# Mutating a minibinder against a Drosophila RRM domain

The surface this binder covers is made of two helices on the target, plus the loop and strand that follow the second one. It mixes hydrophobic side chains with polar ones and some exposed backbone. The target is an RRM domain-containing protein from the melanogaster subgroup of fruit flies, and the binder is a helical minibinder of 89 residues.

Target sequence: MPVNNISGIKLSSGPTHLRSRILVRNLPTCTRHELARLCIPFGEILGSLVLGNHGFIQFARESDAKTAIQILDQSIFKSKLILVSSASFRSLRENNITFGPAGGA

Starting binder: QSRSSKKIIKEVLEYLEKILKEFGKNREEFLKVVNELEKFVMKAFGKDERARRALLFIIAQLRRAKNEKQLKNVAKKMIKYVKQIAKDQ

Co-folded model of the target and the binder:
């Protein structure tokens, strides 16, 4: 299952740096819109994705992502303690979030 | 100004110490002090829309903390963030 498009913005590539993308772990059941709403106080959001108990938010700016990590990490969201860190290609792989098979169009 | 920023940080610390003291002992007093802290930081930073929204989020986390460990973690985030935004004044 490729993780390459949130609201028209590719997660693995696109106009923004990977350092502007955050990973949310231990995410309770929520929609991508609820996740985006949680993150809006920190800056402009270009994309939001929920995959099971993981969430990704693409910020327009790296500084906003850093602030979001600082404030949201180990915060309470929907009665669960969420963990927030920078999303990188390595962090996607380490959380078993992979792209689809090679050659799948 | 630096001296004004130090006074704001000192006040926030005092509120947080009282919040930690009342946690688990007197829910009414705990919430009263959280409300006072909220009013204080909104007066100090509330005109900055991003600061206001971030501070309201942190205040909500203080109210929702389920145990002392979570409360201490939120208090540390509050102080770090207040120090950061106070330098911008």
């Amino acid at each position: 299952m490729p993780v390459n498009n949130i609201s028209g913005i590719k997660l693995s590539s696109g106009p923004t740096h990977l350092r502007s993308r955050i990973l949310v772990r231990n995410l309770p059941t929520c929609t991508r819109h609820e996740l985006a709403r949680l993150c809006i106080p920190f800056g402009e959001i270009l994309g939001s994705l929920v995959l099971g108990n993981h969430g990704f938010i693409q910020f327009a700016r790296e500084s906003d992502a850093k602030t979001a990590i600082q404030i949201l990490d180990q915060s309470i969201f929907k009665s669960k303690l969420i963990l927030v860190s920078s999303a990188s290609f390595r962090s996607l792989r380490e959380n078993n979030i992979t792209f689809g098979p090679a050659g799948g169009a | 100004q630096s001296r004004s920023s130090k006074k704001i940080i000192k006040e926030v610390l005092e509120y947080l110490e009282k919040i930690l003291k009342e946690f688990g002992k007197n829910r009414e007093e705990f919430l009263k002090v959280v409300n006072e802290l909220e009013k204080f930081v909104m007066k100090a930073f509330g005109k900055d829309e991003r600061a206001r929204r971030a501070l309201l989020f942190i205040i909500a986390q203080l109210r929702r903390a389920k145990n002392e460990k979570q409360l201490k973690n939120v208090a540390k985030k509050m102080i770090k963030y207040v120090k950061q935004i106070a330098k911008d004044q």

Every structure and binding effect described here is a computed prediction, not a measurement.

The starting binder meets the target through helices 3 and 4. On helix 3, R50 forms a salt bridge with target D64, and R53 rests on target P41. Binder F57 sits among target L38, I71, L72 and S75, with I58 also against I71, while binder Q61 lies along target I76 and hydrogen bonds to its backbone.

On helix 4, binder Q70 touches target I76, and K77 hydrogen bonds to the backbone of target I71 and D73. Binder Y81 leans on target I71, and Q84 hydrogen bonds to the target's own Q70.

Each variant is built on, and compared with, the best design so far, which I call the template. Mutations always refer to the binder.

## Q84N

It seems from the prediction that the Q84N variant binds the target about as strongly as the template. On helix 4, Q84 reaches target Q70 with a hydrogen bond. Asparagine has the same amide on a side chain one carbon shorter, and it makes no lasting contact with the target. That suggests the bond is worth little, as is common for exposed polar groups that water can satisfy just as well. The template keeps Q84.

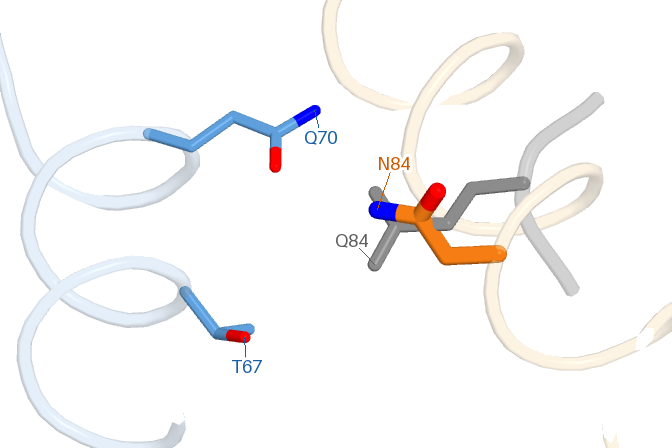
Q84N near target T67 and Q70, with the old side chain in gray, the new one in orange and target residues in blue. Throughout, dashed lines are the polar contacts of just the one model drawn; only those that persist from model to model count as bonds in the text.

## R50K

R50K is expected to improve binding. Both arginine and lysine form the salt bridge from helix 3 to target D64, so the charge pairing is preserved. Elsewhere, binder Q70 loses its contact with target I76. Neither observation explains the gain, though the smaller lysine tip may fit this spot more easily than a broad guanidinium group. R50K goes into the template.

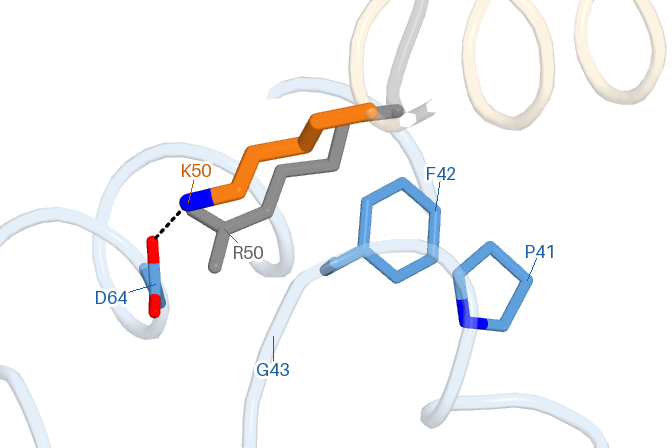
R50K with target P41, F42, G43 and D64.

## R64L

Predicted effect on affinity, R64L: strongly beneficial. Binder R64, farther along helix 3, only grazes target I76, whereas leucine settles against it. Isoleucine offers a charged group nothing to pair with, but it suits another aliphatic side chain. The likely source of the gain is that leucine shields this hydrophobic surface from water. The template now carries R50K/R64L.

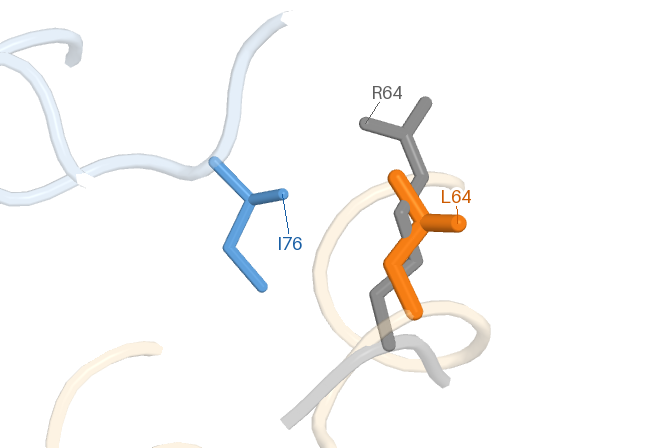
R64L beside target I76.

## K50I

It seems that the K50I variant binds much less strongly than the template in the model. The salt bridge from K50 to target D64 disappears, and isoleucine merely brushes target P41 and F42. There are hydrophobic neighbors here, but a short, branched side chain apparently cannot reach them well enough to make up for the lost charge pair. K50 stays.

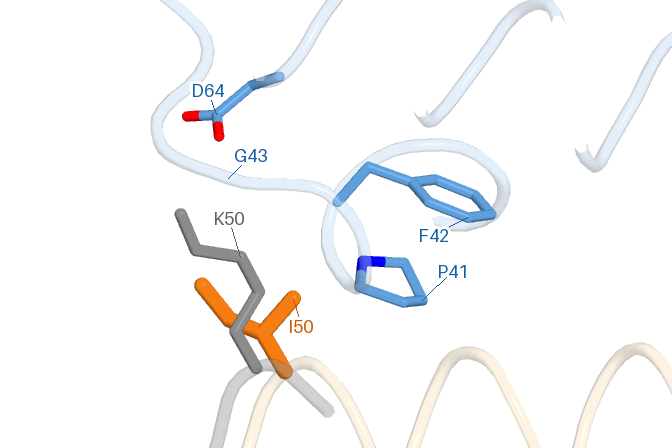
K50I with target P41, F42, G43 and D64.

## K50E

K50E is expected to weaken binding sharply. The mutation puts a negative charge where lysine pairs with target D64, which is also negative. The model cannot place this variant on the target with confidence, so there are no new contacts to interpret. Repulsion is a reasonable guess, although the isoleucine result suggests that losing the positive charge is already costly. The template is unchanged.

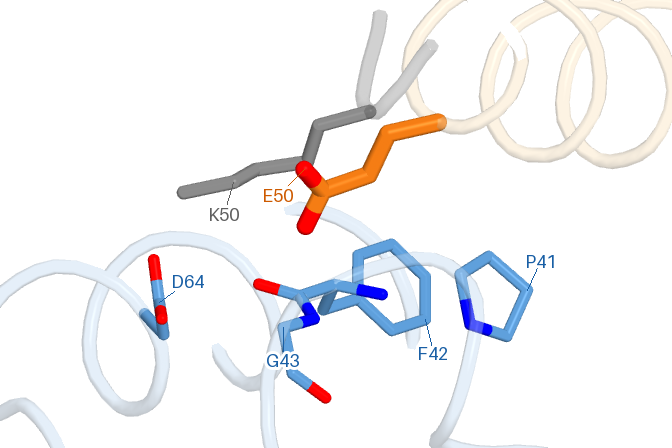
K50E with target P41, F42, G43 and D64.

## I58V

Predicted effect on affinity, I58V: essentially none. On helix 3, I58 rests against target I71, and valine does the same with one carbon fewer. Both are hydrophobic and beta-branched, and the extra carbon appears to add little to this contact. With no gain from the swap, I58 remains.

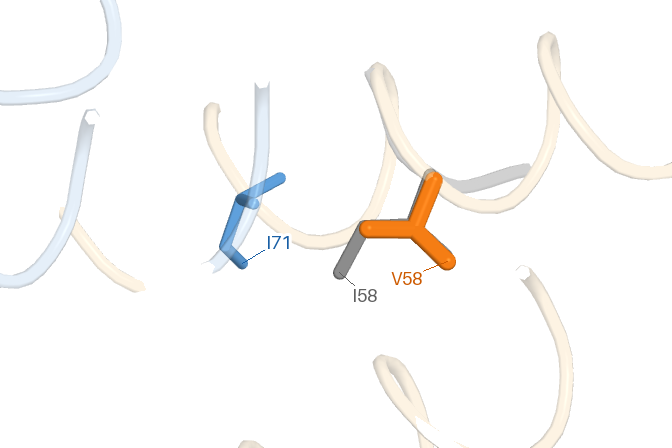
I58V beside target I71.

## Q84R

It seems that the Q84R variant binds less strongly than the template, as modelled. Glutamine hydrogen bonds to target Q70. Arginine keeps that bond, adds one to target T67 and also lies against T67.

The contacts look richer, so they do not account for the loss. One possibility is that holding a long, charged side chain against uncharged partners costs more than the bonds return. The template keeps Q84.

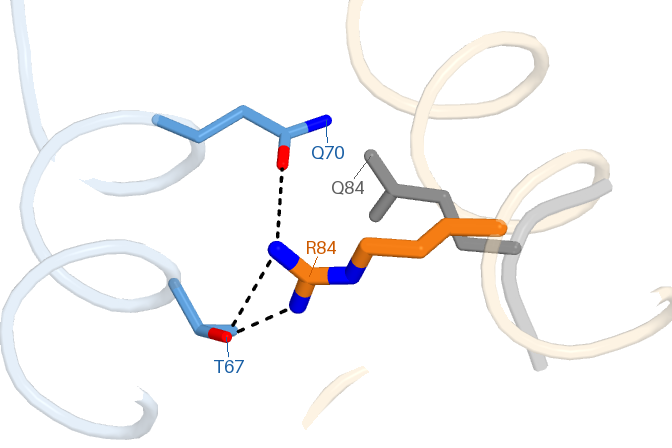
Q84R near target T67 and Q70.

## K77S

K77S is expected to weaken binding greatly. From helix 4, K77 lays its carbon chain against target I71 and hydrogen bonds to the backbone of I71 and D73. Serine loses all of this and is left with a glancing contact to target Q70.

These backbone groups lie where a target helix ends, and free carbonyls at such a site are good partners for a lysine amine. Serine is probably too short to reach them, though this mutation cannot separate the value of the bonds from that of the packing. K77 stays.

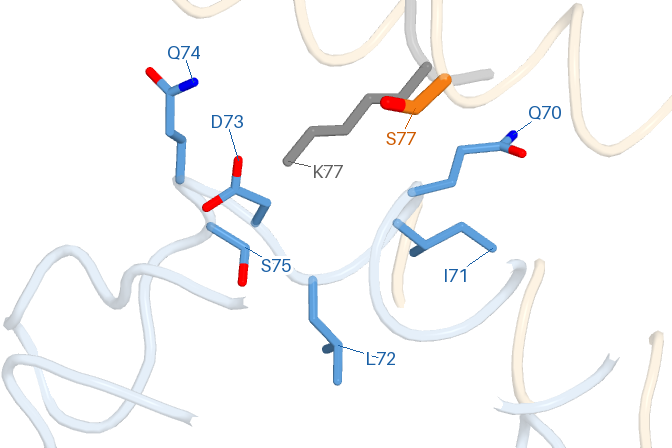
K77S with the target stretch from Q70 to S75.

## F57W

Predicted effect on affinity, F57W: strongly detrimental. In the current template, F57 on helix 3 nestles among target L38, F42, I71, L72 and S75. Tryptophan loses the contact with F42 but keeps the rest.

That change alone seems small for so large a drop. My inference is that this mostly hydrophobic pocket fits a phenyl ring closely, and takes the wider indole only with some strain. F57 is retained.

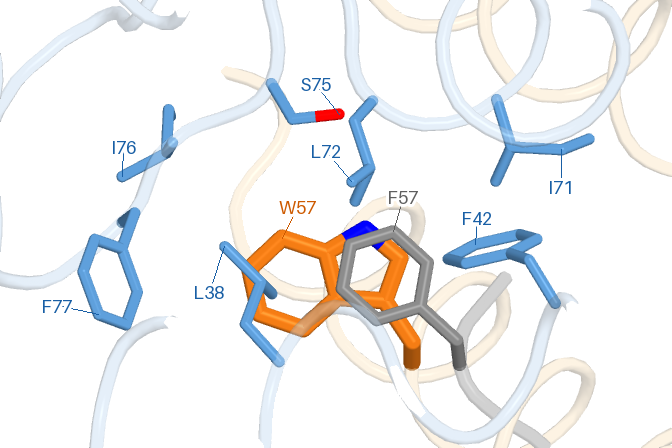
F57W among target L38, F42, I71, L72, S75, I76 and F77.

## Q61W

It seems that the Q61W variant has much weaker predicted binding than the template. On helix 3, Q61 lies against target S75 and I76 and hydrogen bonds to the I76 backbone. With tryptophan, no reliable bound arrangement emerges, so any explanation is tentative. A rigid ring system is unlikely to reproduce the hydrogen bond of a slender amide, and it may also crowd the target strand. Q61 stays.

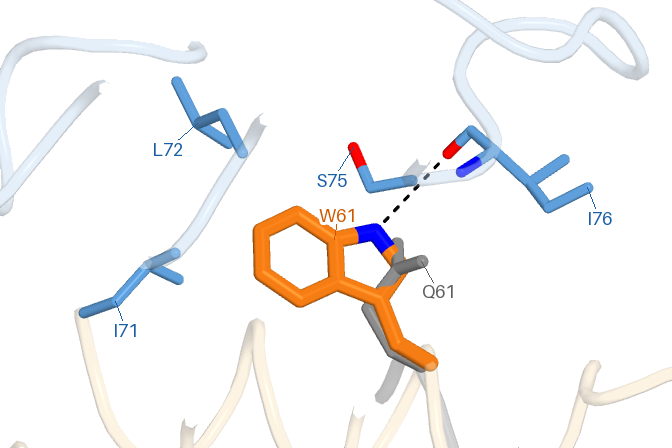
Q61W with target I71, L72, S75 and I76.

## K50R

K50R is expected to weaken binding. This restores the starting residue, now with L64 present, and arginine again forms the salt bridge to target D64. The contacts still do not say why lysine does better, but the preference holds in both backgrounds. Arginine loses less than isoleucine or glutamate does, which suggests that charge matters most here and shape comes second. The template keeps K50.

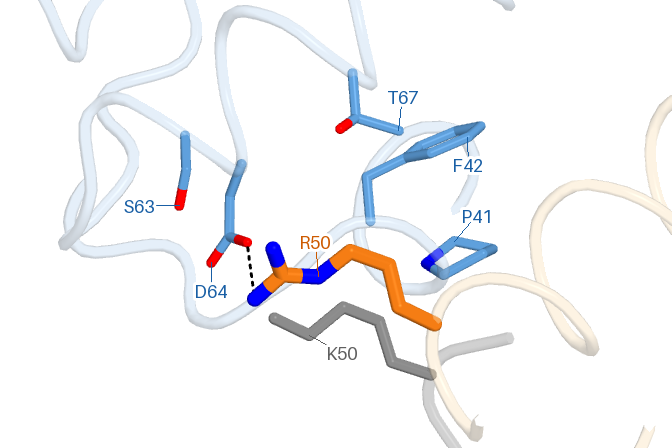
K50R with target P41, F42, S63, D64 and T67.

## A54I

Predicted effect on affinity, A54I: beneficial. A54 sits on helix 3 between K50 and F57, where its methyl group touches target F42. Isoleucine keeps that contact and extends to target P41. Binder K50 also gains a hydrogen bond to the F42 backbone.

Alanine apparently leaves room beside these nonpolar rings for a larger hydrophobic side chain. The benefit could come from filling that space, from the new K50 bond, or from both. The template becomes R50K/A54I/R64L.

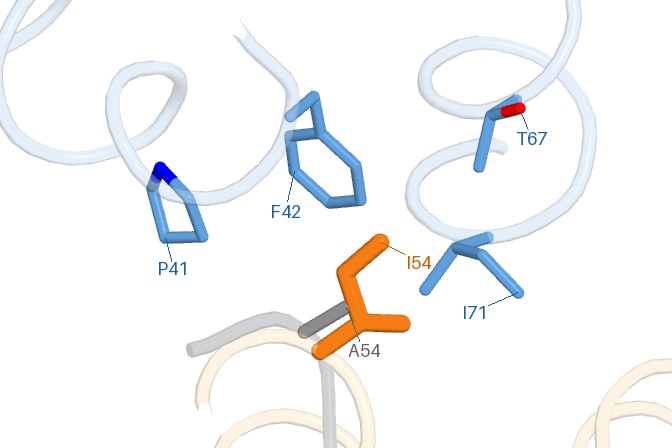
A54I with target P41, F42, T67 and I71.

## Y81H

It seems that the Y81H variant binds about as strongly as the template in the prediction. Tyrosine on helix 4 leans on target I71, and the smaller histidine ring does too, so either ring appears adequate. The hydrogen bond from binder Q84 to target Q70 disappears at no evident cost, which agrees with Q84N. Y81 remains.

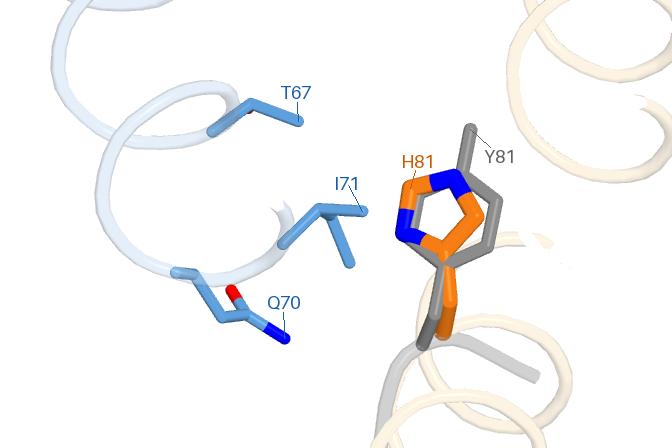
Y81H near target T67, Q70 and I71.

## I58L

I58L is expected to leave binding about as it is. Leucine moves the branch point outward but still touches target I71, as isoleucine does. Taken with I58V, this suggests that the position accepts a range of aliphatic shapes. The template keeps I58.

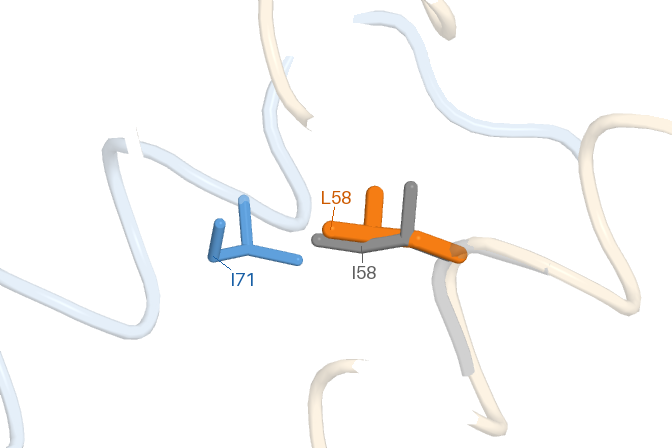
I58L beside target I71.

## K6R

Predicted effect on affinity, K6R: none to speak of. Position 6 is on helix 1, where neither lysine nor arginine has a persistent contact with the target. The charge is conserved as well, so there is little for the interface to respond to. K6 stays.

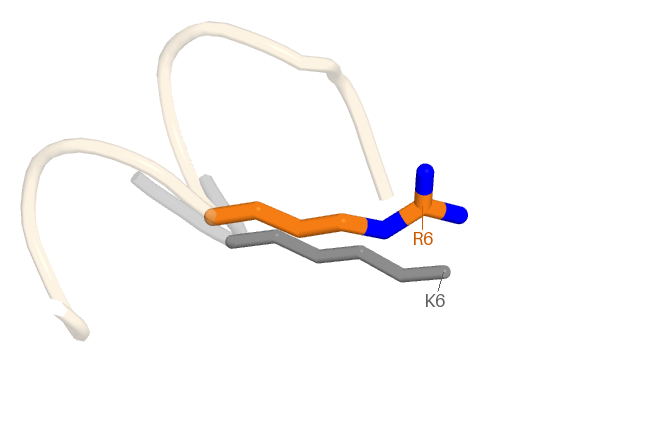
K6R, with no target residue close enough to be drawn.

## Q61I

It seems that the Q61I variant binds far less strongly than the template in the model. Isoleucine holds no stable contact with the target, giving up both the packing against target S75 and I76 and the bond to the I76 backbone. The changes spread along helix 3: K50 loses its bond to the target F42 backbone, and F57 trades contact with target S75 for F42.

Target I76 welcomes leucine at binder position 64, but position 61 faces its backbone. Together with Q61W, this points to a need for the reach and hydrogen bonding of glutamine. Q61 is retained.

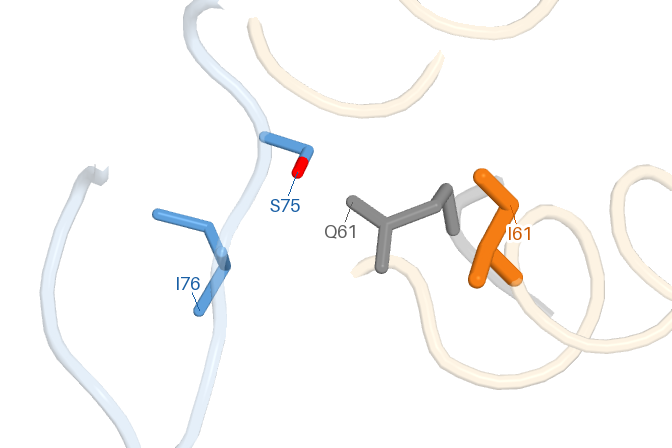
Q61I with target S75 and I76.

## K39G

K39G is expected to leave binding roughly unchanged. Position 39 is on helix 2, and neither residue makes sustained contact with the target. Glycine generally destabilizes helices, so a neutral binding prediction does not show that the fold is unaffected. The template keeps K39.

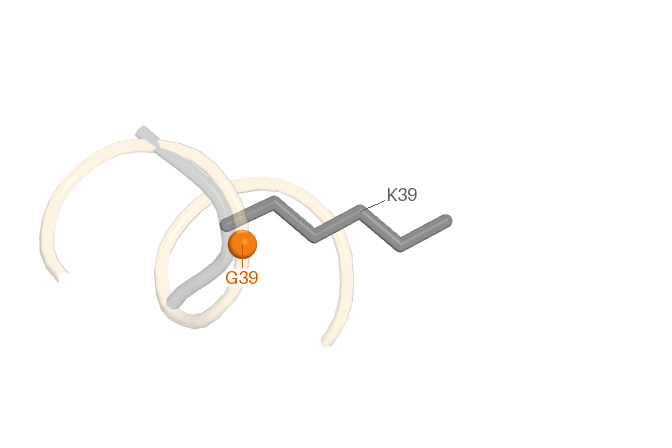
K39G, with no target residue close enough to be drawn.

## The resulting design

The best design overall is R50K/A54I/R64L, with all three mutations on helix 3. It is predicted to bind much better than the starting binder, and its interface is modelled with confidence. In that model, binder K80 also rests against target Q70.

Final binder: QSRSSKKIIKEVLEYLEKILKEFGKNREEFLKVVNELEKFVMKAFGKDEKARRILLFIIAQLRLAKNEKQLKNVAKKMIKYVKQIAKDQ

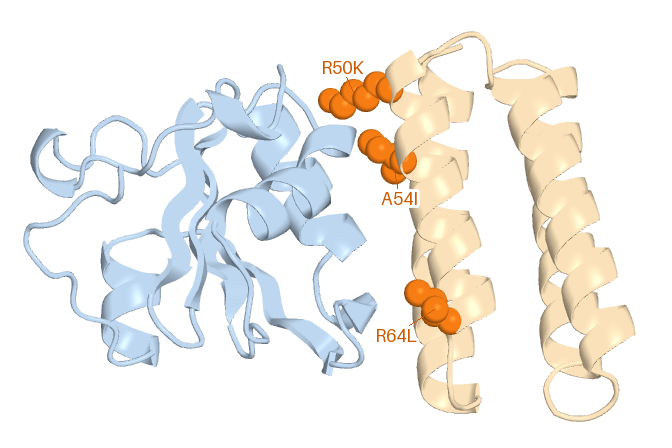
The final complex, with the target in pale blue, the binder in pale orange and the side chains that differ from the start as orange spheres.

## What this target wants from a binder

The predictions favor a hydrophobic track along binder helix 3: isoleucine at 54 against target P41 and F42, phenylalanine at 57 in the pocket around L38, I71 and L72, and leucine at 64 against I76. They also favor well-placed polar side chains. Position 50 needs a positive charge for target D64, preferably lysine, while Q61 and K77 supply hydrogen bonds to the target backbone at I76 and at I71 and D73, respectively.

There is more freedom at binder position 58, which accepts valine or leucine, and at 81, which accepts histidine. The hydrogen bond from 84 appears dispensable, and the mutations tried at 6 and 39 make no appreciable predicted difference.

The models argue against removing or reversing the charge at 50, enlarging F57 to tryptophan, replacing Q61 with a bulky or branched hydrophobic residue, and shortening K77 to serine. They also disfavor arginine at 84, despite its added contacts.